Scientist: The target is the ferredoxin component of dicamba O-demethylase from Stenotrophomonas maltophilia.

Target sequence: MPQITVVNQSGEESSVEASEGRTLMEVIRDSGFDELLALCGGCCSCATCHVHIDPAFMDKLPEMSEDENDLLDSSDHRNEYSRLSCQIPVTGALEGIKVTIAQED

Starting minibinder: SPERERELRELQRNYRKMRKIHRKVKEKRRRRYIRAENSEELGQEDEEADPLIKRMRAQIEEIKEKIDALLQ

The two are predicted to dock like this:
Amino acid sequence: MPQITVVNQSGEESSVEASEGRTLMEVIRDSGFDELLALCGGCCSCATCHVHIDPAFMDKLPEMSEDENDLLDSSDHRNEYSRLSCQIPVTGALEGIKVTIAQED
Amino acid sequence: SPERERELRELQRNYRKMRKIHRKVKEKRRRRYIRAENSEELGQEDEEADPLIKRMRAQIEEIKEKIDALLQ
């Protein structure tokens, strides 16, 4: 079970255990980070599960779909490390990843 | 009640946020289709048939229904 670091919107870091077979969004939400709104519940139809991914882990993530890309472009806080956390399954390759909850638009 | 009022405010905020996201995605996809129009004819109906646009619209309507139910 990979250990991940979640950085909230205030910059506070928390370590959480992530169950494989879940998405990063589900892990973050279930750990009590209500700042991650996830209004669509992981259906890739909102931008409210937006996170910034640790640069060292960007090449370990699934390819971004056109839907995800267009949703992220609706956010003023998009940068080169932006992903929708509902689109990232937890795998052992993510051990030690830092995931930062993006500021609300 | 205070709980109902809090829920209503949260739903109204979520509704506005989802509508803003929906509008931006529609505009970006419309611009993409227009730029490719030399080989294809695009219409408003094609935009509304877009699976992402449809999913977003359905979610917005669901929030609207919850708001309407609280206001009755």

All structures and binding outcomes here are computed predictions, with no measurements behind them.

In the starting design, our first template, R29 forms salt bridges with target D67 and D70, and L52 rests against target S45, D67 and L71. Does R29Y+L52H damage the interface?

Colleague: Yes, predicted binding suffers badly, so the template stays. The variant cannot be placed reliably on the target. Losing a positive charge beside the aspartates could be responsible, as could putting a polar ring against target L71.

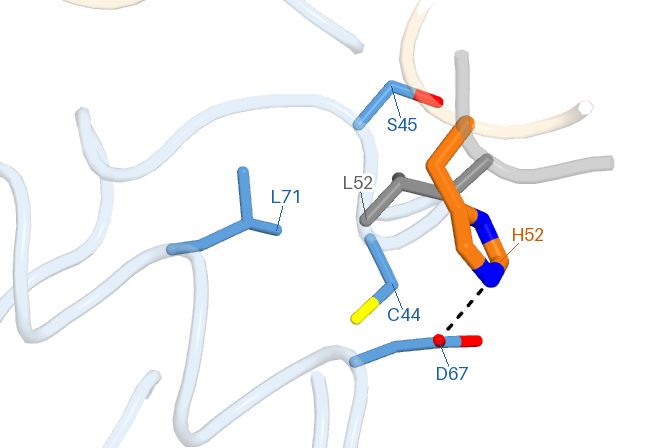
Binder edit L52H beside target C44, S45, D67 and L71, with the old side chain gray, the new one orange and target residues blue. These views use one predicted model apiece and draw its polar contacts as dashes; the text goes by what most predictions agree on, which may be fewer bonds.

Scientist: Binder I21 only grazes target A47, T48, L71 and S74, and binder K54 makes no lasting contact. Is I21Q+K54Q a stronger binder than the template, or a weaker one?

Colleague: Slightly stronger in the predictions, and it becomes the template. Q21 lies against target A47 and S74 and hydrogen-bonds to the A47 backbone, though binder L52 and Q59 lose their interactions with target S45. An amide may suit that accessible backbone, but its effect is not separated from K54Q.

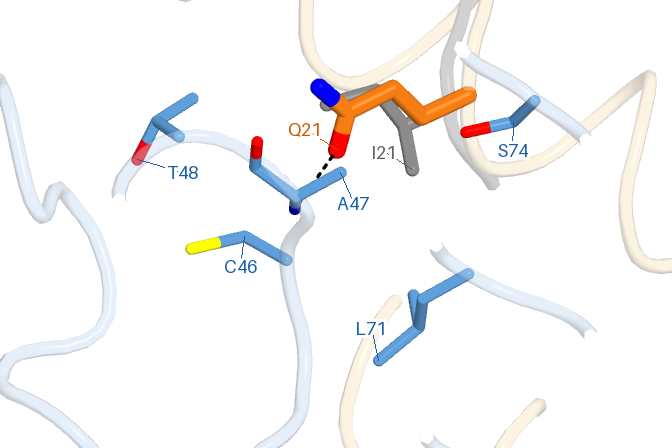
Binder edit I21Q among target C46, A47, T48, L71 and S74.

Scientist: Binder R55 hydrogen-bonds to the target's C44 backbone and pairs with its D67, while binder M56 leans on target S45 and L71. Does R55Q+M56A reduce the binder's hold?

Colleague: Yes, the predicted hold is greatly reduced, with no dependable binding position, and the edits are dropped. Glutamine cannot form the salt bridge, and alanine probably leaves a gap beside target L71. Either loss could be to blame.

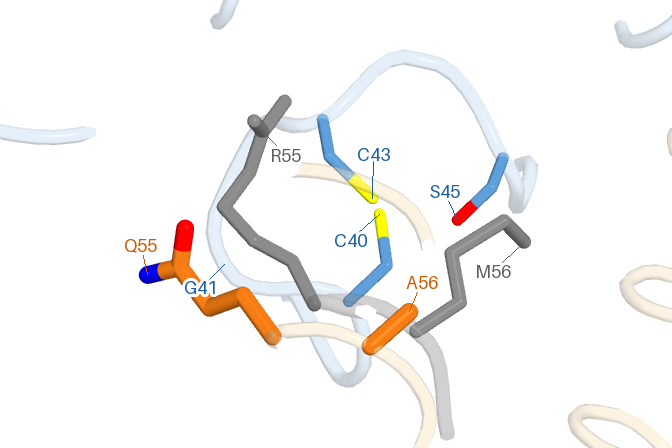
Binder edits R55Q+M56A near target C40, G41, C43 and S45, with the old binder overlaid on the new pose.

Scientist: Binder K17 touches target L37 and forms a salt bridge with target E104. Binder Q59 touches target C40, and binder E37 has no regular partner. Does K17I+E37L+Q59L strengthen binding?

Colleague: Yes, modelled binding strengthens, and this is the new template. I17 still touches target E104, without the salt bridge, and L59 covers target L39 as well as C40. The binder's own L37 stays out of contact. Binder R13 gains contact with target L37, and binder R55 a hydrogen bond to target S45. Leucine at 59 plausibly suits that nonpolar patch, although the edits share the credit.

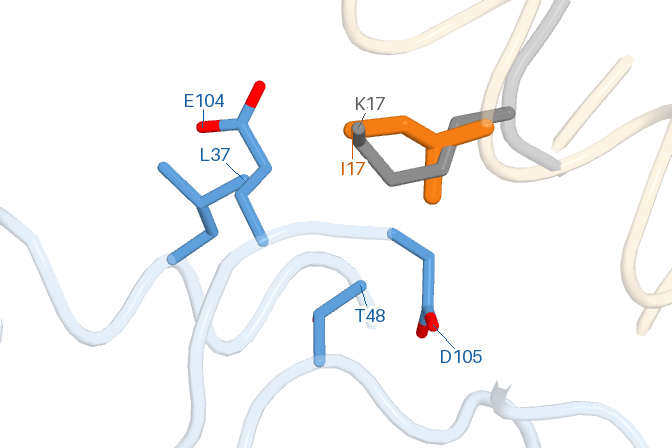
Binder edit K17I near target L37, T48, E104 and D105.

Scientist: Binder Y15, K26 and R57 have no consistent contact with the target. Where does Y15E+K26F+R57E land relative to the template?

Colleague: On par in the predictions, so it is not kept. The new side chains do not engage the target either, which probably explains why such different chemistry is tolerated. Elsewhere, binder V25 picks up contact with target D70.

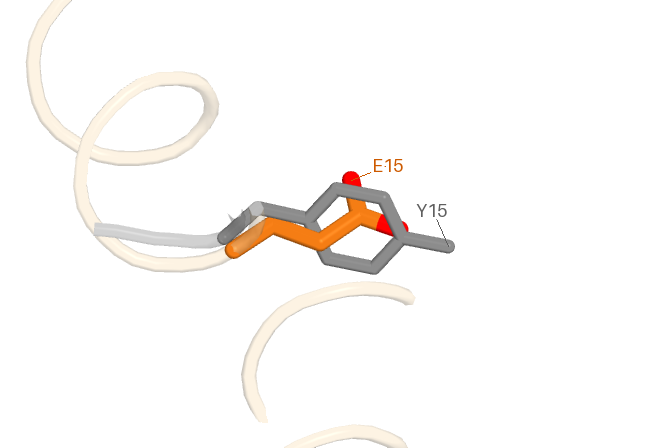
Binder edit Y15E, with no target residue near enough to draw.

Scientist: Binder R32 forms salt bridges with target E66 and D70, binder M56 touches target L71, and binder L59 covers target L39 and C40. Is R32N+M56H+L59F neutral for binding?

Colleague: No, it is predicted to be detrimental, and the template stands. N32 loses the salt bridges, H56 trades target L71 for a hydrogen bond to the target's S45 backbone, and F59 keeps only target L39. Binder R13 also loses its salt bridge to target E104, and binder R55 its bond to target C44. Lost charge pairing or poorly fitting rings could each contribute.

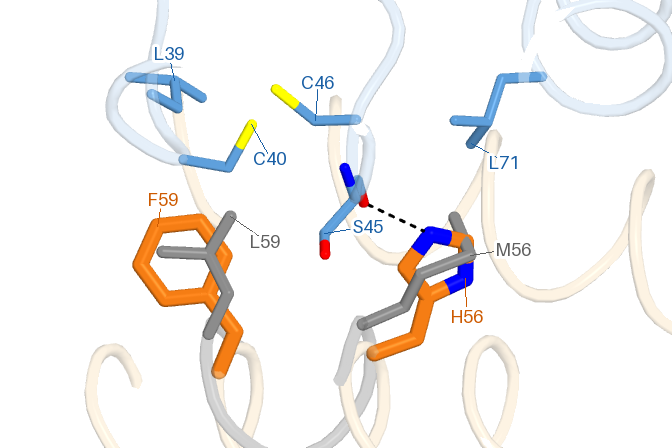
Binder edits M56H+L59F near target L39, C40, S45, C46 and L71.

Scientist: Binder K20 forms a salt bridge with target D76, and binder M56 sits on target L71. Does K20R+M56Q harm the interface?

Colleague: No, binding likely holds, and the template is unchanged. R20 keeps the salt bridge and adds a hydrogen bond to the target's S74 backbone. Q56 leaves target L71 and bonds to the target's S45 backbone. The new hydrogen bonds may only repay the cost of displacing water and losing nonpolar contact.

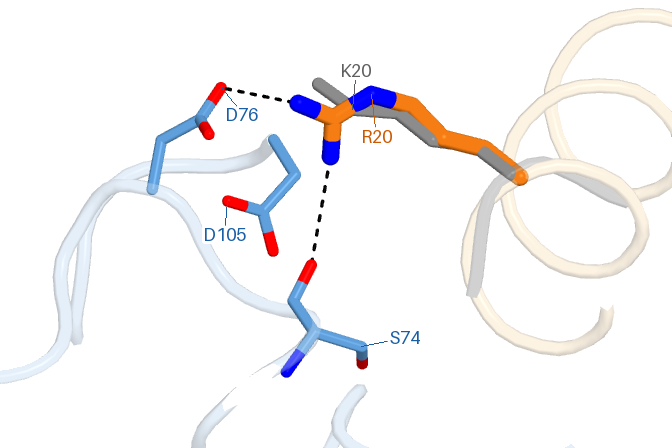
Binder edit K20R beside target S74, D76 and D105.

Scientist: E5M+M56Q again replaces the methionine on target L71, along with binder E5, which has no stable target contact. Is this variant stronger or weaker?

Colleague: Neither; it is expected to bind equivalently and is set aside. M5 finds no partner, while Q56 nestles against target S45 and bonds to its backbone. Binder L52 and R55 also settle against that serine, but R55 loses its hydrogen bond to it. These exchanges seem to cancel.

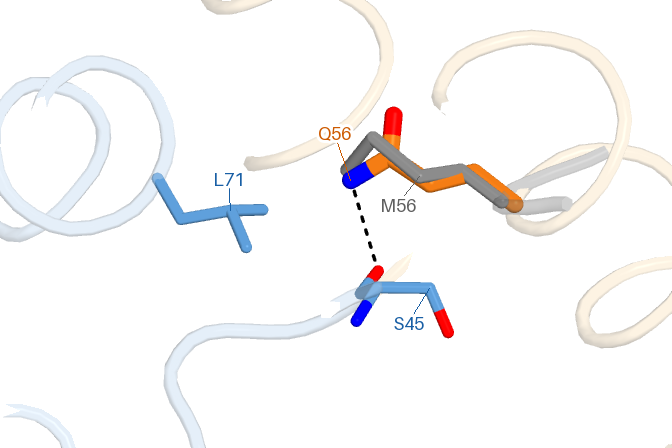
Binder edit M56Q beside target S45 and L71.

Scientist: Neither E7 nor E47 of the binder keeps contact with the target. Does E7R+E47L loosen the hold?

Colleague: No, the computed hold becomes slightly firmer, and both edits join the template. Neither new residue engages the target, and the only gain is binder V25 against target D70, so the contacts explain little. A less negative binder might suit this acidic surface.

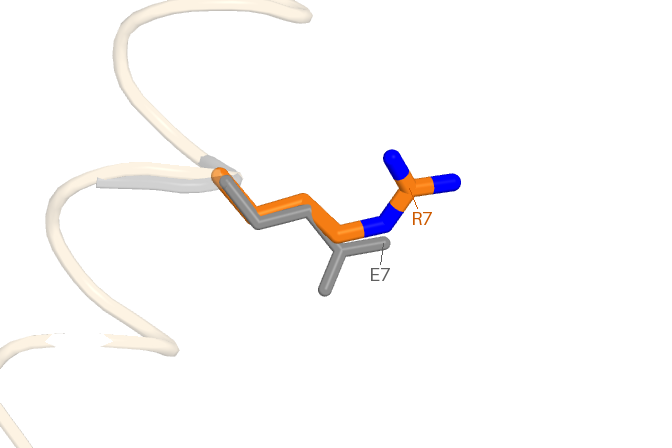
Binder edit E7R, with no target residue within drawing range.

Scientist: On this template, E5 still lacks a partner and M56 still touches target L71. Does E5M+M56Q strengthen binding here?

Colleague: No, predicted binding stays roughly where it is, and so does the template. M5 remains out of contact, and Q56 again bonds to the target's S45 backbone. Binder L52 gains contact with that serine, while binder V25 loses target D70. It looks like another even trade.

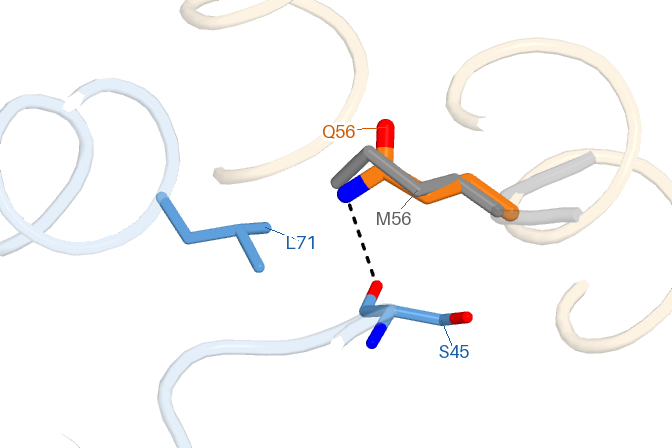
Binder edit M56Q with target S45 and L71.

Scientist: Binder N14 touches target L39, and binder Q21 lies against target A47 and S74, bonding to the A47 backbone. Where does N14D+Q21A land?

Colleague: Level with the template in the predictions, so it is not adopted. D14 still touches target L39, but A21 merely brushes target S74. Binder R13 loses its salt bridge to target E104, and binder V25 its contact with target D70. The hydrogen bond from position 21 therefore appears dispensable.

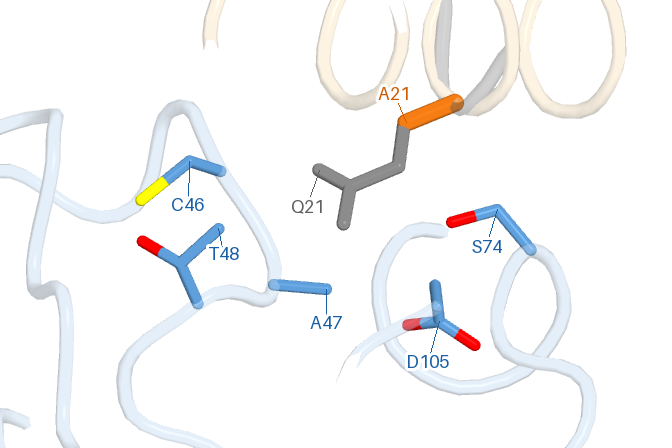
Binder edit Q21A near target C46, A47, T48, S74 and D105.

Scientist: Binder M18 fits against target L39 and C46, and binder R29 pairs with target D67 and D70. Is M18W+R29N a neutral change?

Colleague: No, it is predicted to be severely detrimental and is discarded. No trustworthy bound arrangement emerges. Tryptophan may be too bulky for the methionine's space, and asparagine lacks arginine's charge and reach. Both variants that replace R29 fare very poorly, but each carries another interface edit.

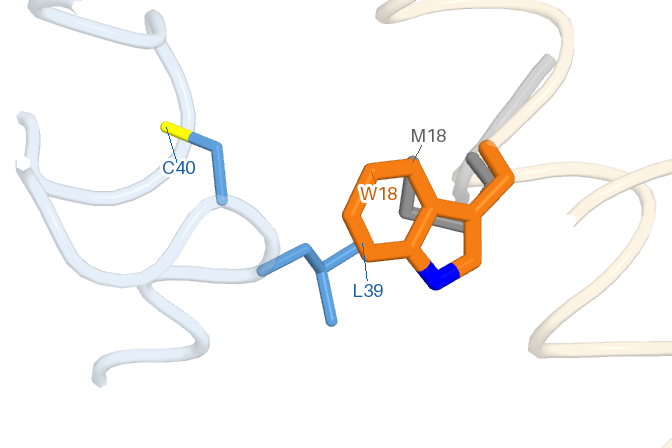
Binder edit M18W near target L39 and C40, with the old binder overlaid on the new pose.

Scientist: Binder K20 pairs with target D76, and binder Q21 meets target A47 and S74. Does K20R+Q21M damage the interface?

Colleague: No, binding is expected to hold, and the template stays. R20 preserves the salt bridge. M21 gives up the backbone hydrogen bond and lies against target C46, A47 and L71. Nonpolar contact may compensate, though the alanine variant suggests that this position is simply tolerant.

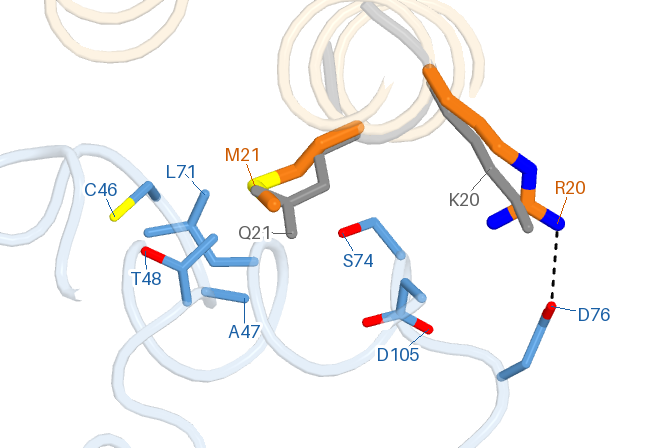
Binder edits K20R+Q21M near target C46, A47, L71, S74 and D76.

Scientist: K20R+M56Q+L70V changes the binder's partners for target D76 and L71, plus binder L70, which has no persistent target contact. Is it stronger or weaker than the template?

Colleague: Neither; modelled binding is equivalent, and it is not carried forward. R20 pairs with target D76 and bonds to the target's S74 backbone, Q56 bonds to the target's S45 backbone, and V70 stays unengaged. Polar gains again seem to balance the lost methionine contact.

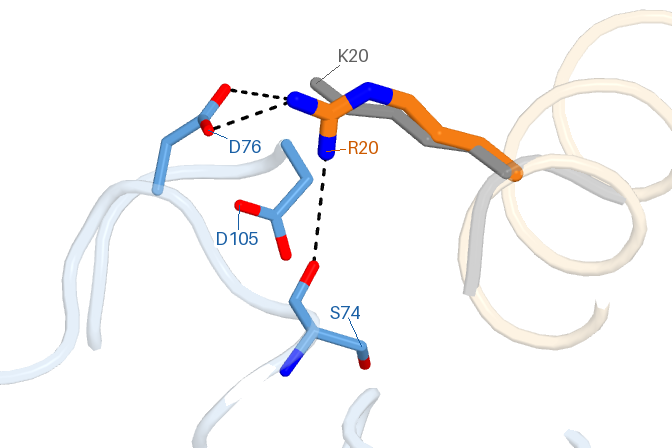
Binder edit K20R with target S74, D76 and D105.

Scientist: Binder D46, in the second helix, has no regular target partner, while binder K20 and M56 still meet target D76 and L71. Does K20R+D46E+M56Q reduce the hold?

Colleague: No, the predicted hold becomes firmer, and this variant becomes the template. R20 pairs with target D76, Q56 bonds to the target's S45 backbone, and E46 stays out of contact. Since K20R+M56Q brings no gain in other variants, D46E may matter, alone or in combination. The contacts do not explain the improvement.

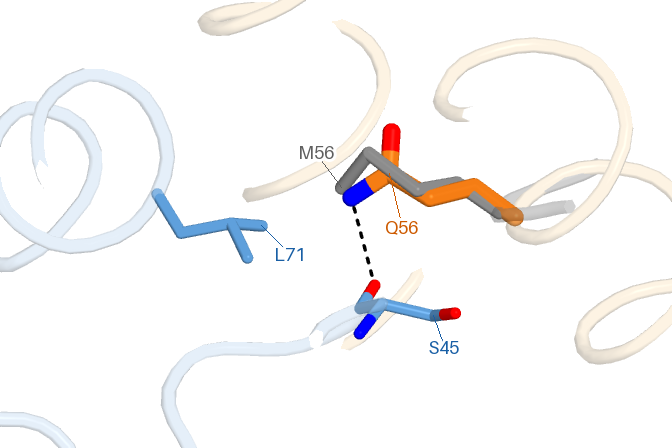
Binder edit M56Q next to target S45 and L71.

Scientist: Which design is best overall?

Colleague: This last template, which is predicted to bind far better than the start. It carries E7R+K17I+K20R+I21Q+E37L+D46E+E47L+K54Q+M56Q+Q59L.

Its sequence: SPERERRLRELQRNYRIMRRQHRKVKEKRRRRYIRALNSEELGQEELEADPLIQRQRALIEEIKEKIDALLQ

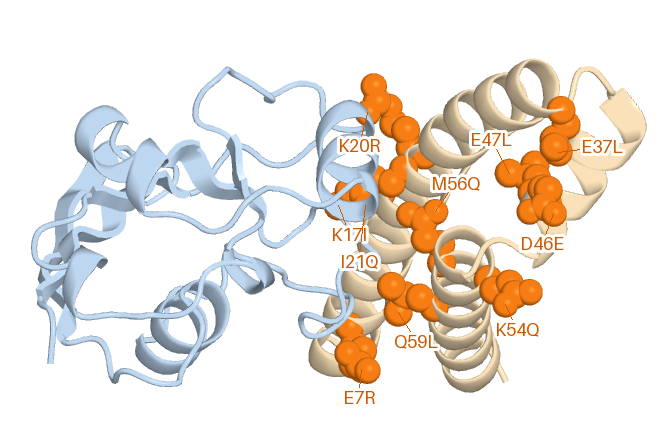
The whole final complex, with the target pale blue, the binder pale orange and side chains that differ from the start as orange spheres.

Scientist: What does this target want from a binder?

Colleague: The predictions favor long, positive side chains facing its acidic residues. On the binder's first helix, R13 pairs with target E104, and R20 and K24 with target D76. Binder K28, R29 and R32 line the target helix bearing E66, D67, D70 and D73. From the third helix, binder R55 reaches target D67 and hydrogen-bonds to target C44 and S45.

They also favor medium-sized nonpolar side chains: binder M18 and L59 on the target's L39, C40 and C46 patch, and binder V25 and L52 on target L71. Binder position 21 accepts glutamine, methionine or alanine, position 20 lysine or arginine, and position 56 methionine or glutamine.

They disfavor variants that remove the charge at binder 29, 32 or 55, put rings at 18, 52, 56 or 59, or shrink 56 to alanine. Those edits come in combinations, so the cost of each alone remains uncertain.